Redesigning a nanobody against a DUF4258 domain protein

The target, a DUF4258 domain-containing protein from Alphaproteobacteria: MAFSMTRHARERTTARNIPPMIVEMIVEYGDSRECGAGARSYVLTGNSMRAIRKVAGKEIAKVIEPYRTQKAYVIENAGRIITAAFAYTH

The starting binder, a 118-residue nanobody: QVQLVESGGGLVQAGGSLRLSCAASGSTFSAYDMGWYRQAPGKQRDFLAVIYTDGDTAYADSVKGRFTISRDNAKNTAYLQMNSLKVEDTAVYYCAALYEDANNYDYWGQGTQVTVSS

Predicted starting complex, target first:
Amino acid sequence: MAFSMTRHARERTTARNIPPMIVEMIVEYGDSRECGAGARSYVLTGNSMRAIRKVAGKEIAKVIEPYRTQKAYVIENAGRIITAAFAYTH
Amino acid sequence: QVQLVESGGGLVQAGGSLRLSCAASGSTFSAYDMGWYRQAPGKQRDFLAVIYTDGDTAYADSVKGRFTISRDNAKNTAYLQMNSLKVEDTAVYYCAALYEDANNYDYWGQGTQVTVSS
């Protein structure tokens, strides 16, 4: 099972572990890529964190850092959030 | 590619101090945000501190005021000064080099054990 189409892509959504504010930040500041069938994957990067610090401030960036490290991602299609989950590292 | 080696861990009494080092080799160290994390048995890996390439820092609330992250780009090394250690700080401590591409480009050390006895 590959991360870009993770074992969580269809049924591994545990949105309760990713607050709506974090989902919004991932979509707004995250890097995106196509991941099949018109869907896009979003994930926070170092460039994302620099932008968040500049625009939203250091206190907000501090809250978001754990999600960058745990590879929180969002899958979106046609403007709808399909999945928000953590990817496995390693 | 970056290789990271943590050092400085060990056994220390509560109230004591330790300084961890994270020596990097390979790619340009100054291009990475550097972070410290820890993992206690049976728990998820926790964020502790990050020092950004511009020198700015951020800390988890659980260690703010007790731990200080720093970096020396000339020595390709990041540090974590840990003061006022508590038994609950016992964990394996990891450093990470955090690059701008999130998937597959973060680099992690193998970890160094810190054990705080009462």

The nanobody starts on a largely helical, positively charged site, where its acidic side chains meet target R50, R53, K58, K62, R68 and K71. Numbering runs sequentially along each chain, without an antibody scheme, and every change is in the binder. All structures and binding outcomes here are computed, not measured.

1. The first round tries Y52F+D54N in CDR2. Y52 lies against target R53 and hydrogen-bonds to target E65, while D54 forms a salt bridge with that arginine. Is binding diminished? Prediction: yes, greatly. No reliable complex emerges. Losing the hydroxyl, the charge or both could be responsible.

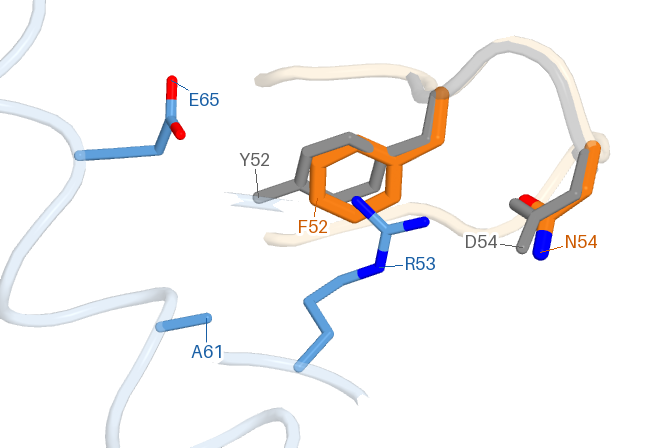
Y52F+D54N on the earlier pose near target R53, A61 and E65, with old side chains gray, new ones orange and target residues blue. Throughout, dashed lines are the polar contacts of just the one model drawn; the text follows the consensus of the predictions, so the two can differ.

2. Next comes D56S+A102E+N104F. D56 in CDR2 pairs with target K58; in CDR3, A102 grazes target V43 and T45, and N104 has no lasting partner. Would these changes be worth keeping? Prediction: no, binding declines sharply. The binder finds no dependable placement. Serine cannot keep the salt bridge, but the larger CDR3 side chains may also interfere.

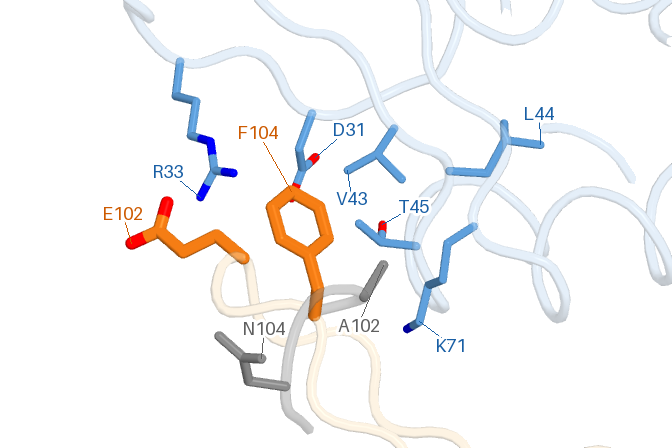
A102E+N104F on the earlier pose, beside target D31, R33, V43, T45 and K71.

3. Y99P+D106N alters CDR3, where Y99 brushes target G46 and R68, and D106 forms a salt bridge with target K71. Would you expect the hold to loosen? Prediction: no, it tightens, and this becomes the best design so far. The backbone of P99 hydrogen-bonds to target G46 and R68. N106 bonds to the backbone of target T69 and rests against K71. Proline may steady the loop, though the two changes share the credit.

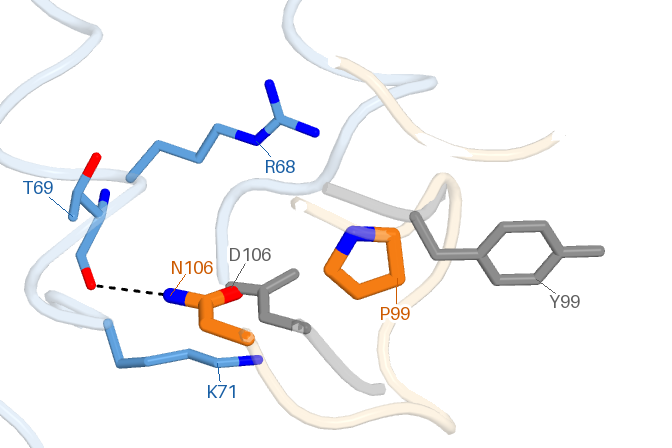
Y99P+D106N with target R68, T69 and K71.

4. Y52R replaces the tyrosine that lies against target R53 and E65 and hydrogen-bonds to the latter. Is this a better binder than the best design so far? Prediction: no, a far poorer one. Its position becomes uncertain. Arginine could in principle pair with target E65, but it probably suffers from losing the ring and bringing positive charge near target R50, R53 and R68.

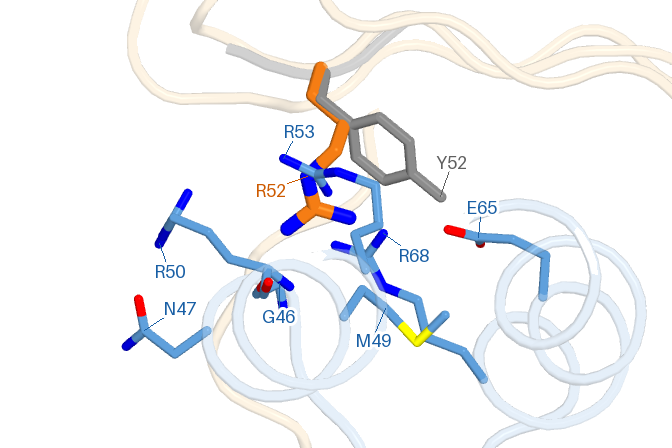
Y52R on the earlier pose, among target M49, R50, R53, E65 and R68.

5. Consider Y59R+A102V+N106Y. Y59 in CDR2 skims target K62, A102 skims target D31, V43 and T45, and N106 engages target T69 and K71. Does the combination weaken binding? Prediction: yes, it does. R59 finds no regular partner. V102 reaches target D31 and R33, while Y106 bonds to the backbone of target R68 in place of the asparagine's contacts. Binder D56 also loses its salt bridge to target K58, so the losses plausibly outweigh the gains.

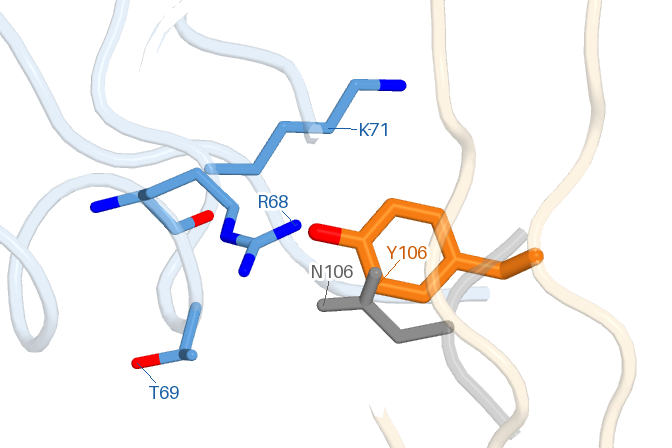
N106Y with target R68, T69 and K71.

6. Now take D54N+Y59R+L98A. D54 pairs with target R53, Y59 lightly meets target K62, and L98 in CDR3 leans on target R68. Worth it? Prediction: probably not; binding falls steeply. No convincing arrangement remains. Both a charge pair and nonpolar bulk are removed, and although D54N also featured in round 1, it is not tested alone.

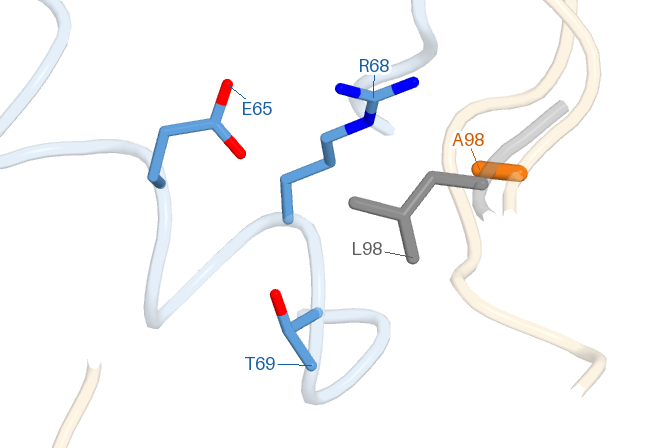
L98A on the earlier pose, near target E65, R68 and T69.

7. P99Y+N104F+N106D changes CDR3, where P99 bonds through its backbone to target G46 and R68, N104 does likewise to target K71, and N106 engages target T69 and K71. Is binding diminished in this variant? Prediction: yes, severely. The complex cannot be modelled with confidence. This is simply the starting binder plus N104F, which suggests that phenylalanine is poorly tolerated there and may also have hurt round 2.

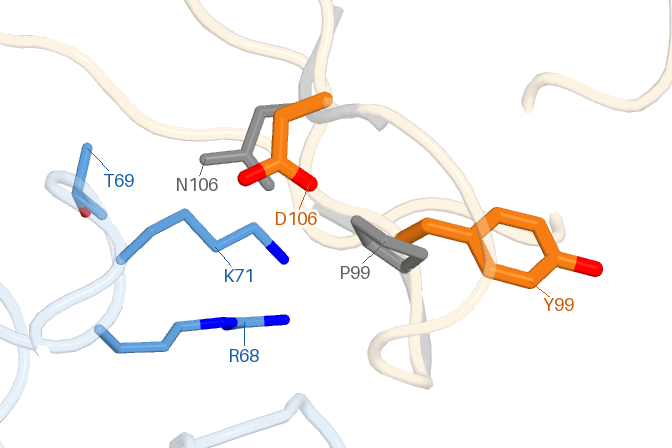
P99Y+N106D with target R68, T69 and K71.

8. Y52F now comes alone, removing just the hydroxyl from the ring that meets target R53 and E65. If adopted, would it be worth keeping? Prediction: no, binding drops heavily. The binder has no clear resting place. Since the ring is retained, the hydrogen bond to target E65 is likely essential, and its loss could suffice to explain round 1.

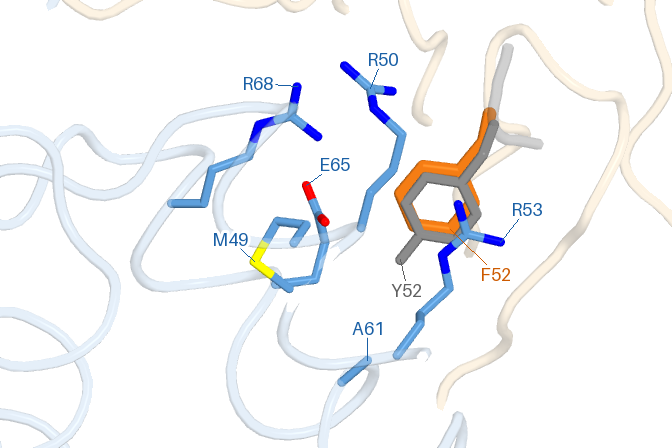
Y52F near target M49, R50, R53, A61, E65 and R68.

9. P99W swaps the proline whose backbone bonds to target G46 and R68 for tryptophan. Would you expect a looser hold? Prediction: yes, much looser. W99 only grazes target R68, and neighboring E100 loses backbone bonds to target N47, although binder D33 gains a salt bridge to target R50. Loop shape seems to matter more here than aromatic surface, which also achieved little with the original tyrosine.

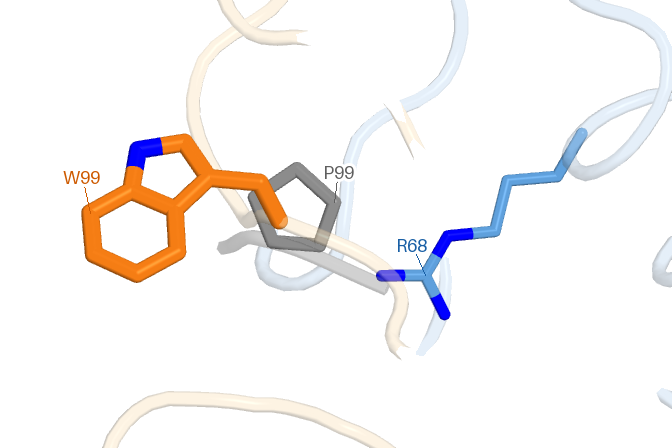
P99W beside target R68.

10. In Y52H+D56E+L98P, the outgoing Y52 meets target R53 and E65, D56 pairs with target R53 and K58, and L98 leans on target R68. Does this version bind better than the best design so far? Prediction: no, it binds less well. The binder adopts another pose, with H52 against target R16, Y73, T83 and A85, E56 paired with target R12, and P98 on target Y73. The changes together apparently spoil the original fit.

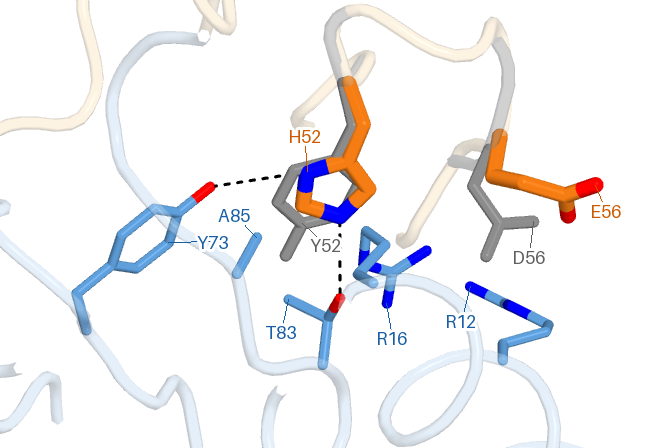
Y52H+D56E with the old binder laid onto the new pose, near target R12, R16, Y73, T83 and A85.

11. D33N neutralizes the CDR1 aspartate that rests against target R68 and forms a salt bridge with it. Does that weaken binding? Prediction: yes, drastically. No trustworthy binding mode is found. Asparagine is nearly the same size, so the negative charge is probably what counts.

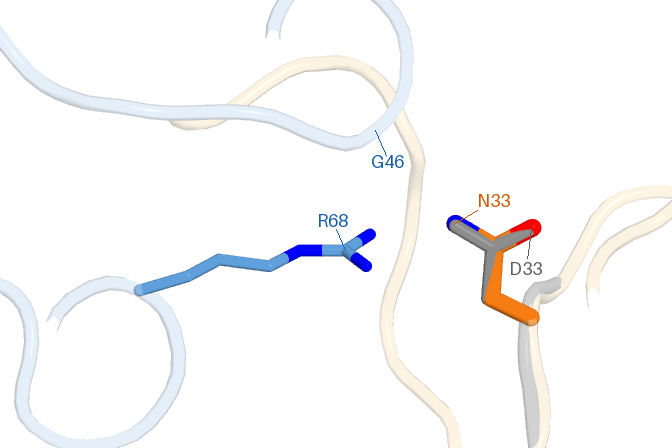
D33N on the earlier pose, near target G46 and R68.

12. How about Y59N, at a tyrosine in only glancing contact with target K62? Prediction: not worth it for binding, which stays about the same. N59 is just as marginal, suggesting that this side chain contributes little. The change is not kept.

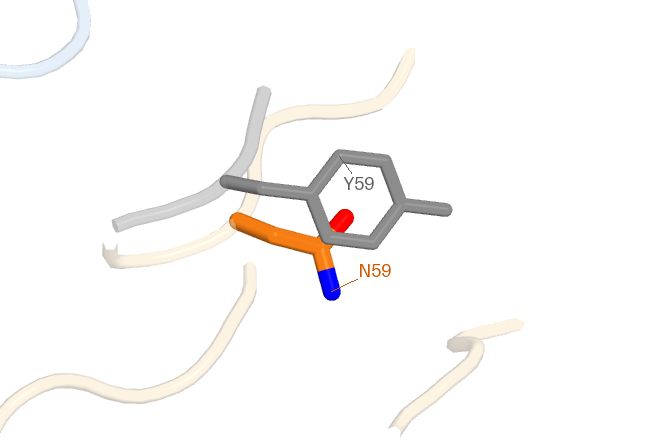
Y59N, with no target residue close enough to draw.

13. A58L enlarges a CDR2 alanine that scarcely reaches target K62. Is binding diminished? Prediction: no, it is greatly enhanced, giving a new best design so far. L58 nestles against target K58, A61 and K62. Binder T57 gains a backbone hydrogen bond to target K58, and Y52 now meets target M49. Leucine likely fills spare room along the helix, where the lysines' hydrocarbon stems offer a nonpolar surface.

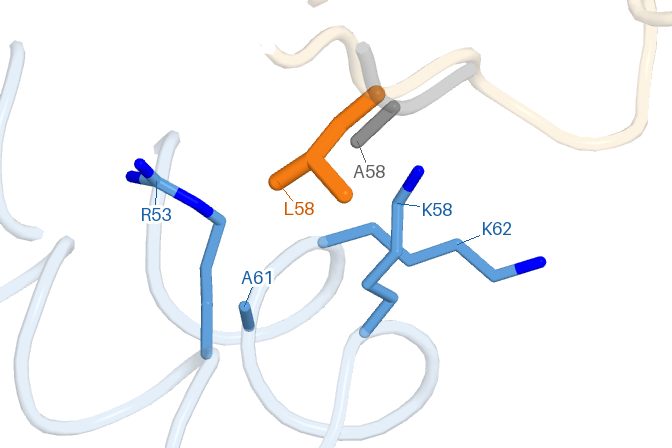
A58L with target R53, K58, A61 and K62.

14. L98T+A102G+N103W revisits CDR3. L98 leans on target R68 and bonds to it through the backbone, A102 brushes several target residues including V43 and K71, and N103 hydrogen-bonds to target R33. Would the set be worth keeping? Prediction: yes, binding improves, and all three changes carry forward. T98 still lies against target R68, G102 makes a backbone bond to target K71, and W103 spreads over target strand residues D31, S32, R33, S41, Y42 and V43. Glycine may help the loop seat that broad ring, but no change is isolated.

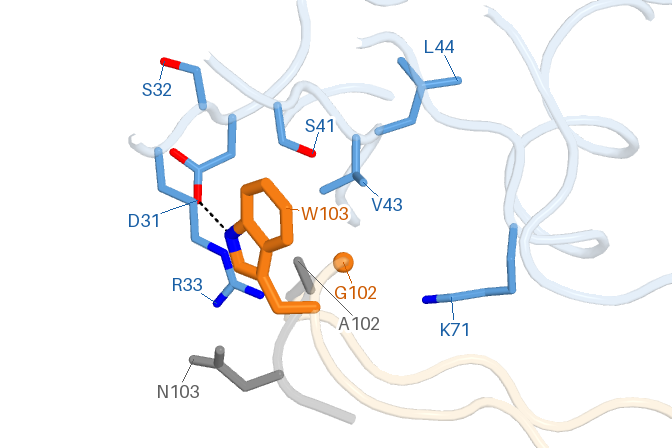
N103W+A102G with the old binder laid onto the new pose, near target D31, S32, R33, S41, V43 and K71.

15. With D54Y+E100F+G102L, the residues replaced are D54, paired with target R53; E100, paired with target R50 and backbone-bonded to target G46; and G102, bonded to target K71. Would you expect the hold to loosen? Prediction: yes, considerably. No credible complex results. Bulky uncharged groups are probably poor substitutes for the acids, and leucine may crowd the loop.

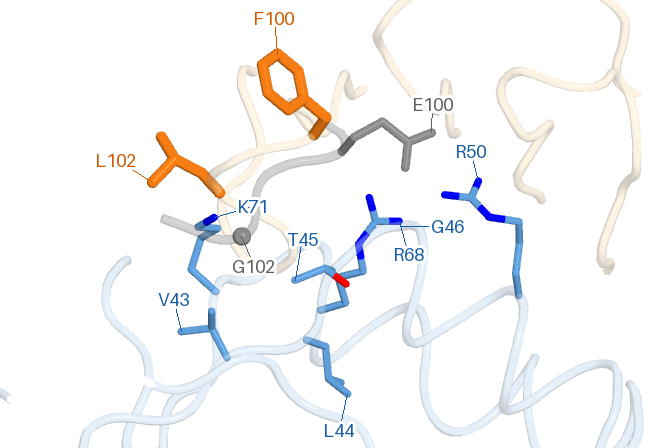
E100F+G102L on the earlier pose, near target V43, T45, G46, R50, R68 and K71.

16. L58Q puts a polar amide in place of the leucine lying against target R53, K58, A61 and K62. Is this the better binder? Prediction: no, it is much poorer. The pose moves, leaving Q58 against target I82. Since even alanine kept the original site, polarity rather than lost bulk alone is the likely problem.

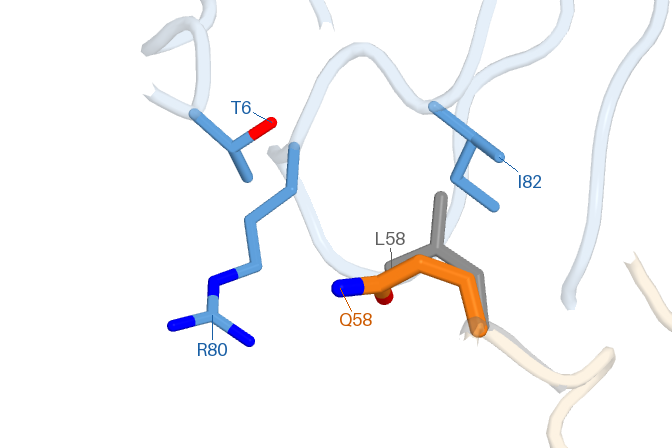
L58Q with the old binder laid onto the new pose, near target T6, R80 and I82.

The best design overall comes from round 14 and carries A58L+L98T+Y99P+A102G+N103W+D106N. It has a confidently modelled interface and is predicted to bind far better than the start.

Its sequence: QVQLVESGGGLVQAGGSLRLSCAASGSTFSAYDMGWYRQAPGKQRDFLAVIYTDGDTLYADSVKGRFTISRDNAKNTAYLQMNSLKVEDTAVYYCAATPEDGWNYNYWGQGTQVTVSS

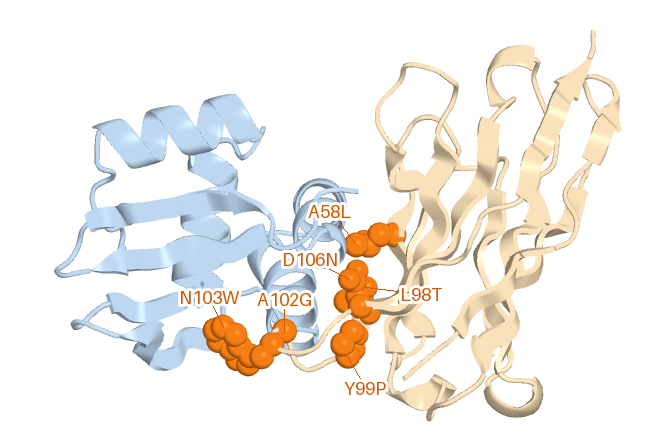
The final complex, with target pale blue, binder pale orange and side chains differing from the start as orange spheres.

The predictions favor a binder that answers this target's positive charges with acids. D33, facing target R68, has the clearest support. D54, D56 and E100 meet target R53, K58 and R50, though they change only alongside other residues. Position 52 wants tyrosine, with its hydroxyl on target E65, and position 58 wants a nonpolar side chain such as leucine. Binder Y37, F47 and W108 supply untested framework contacts around target P66 and T69.

In CDR3, the favored combination is P99 and N106 near target R68 to K71, with T98, a small G102 and a broad W103 covering the target's strands. The predictions argue against neutralizing D33, replacing Y52, making position 58 polar, or putting tryptophan at 99 or phenylalanine at 104.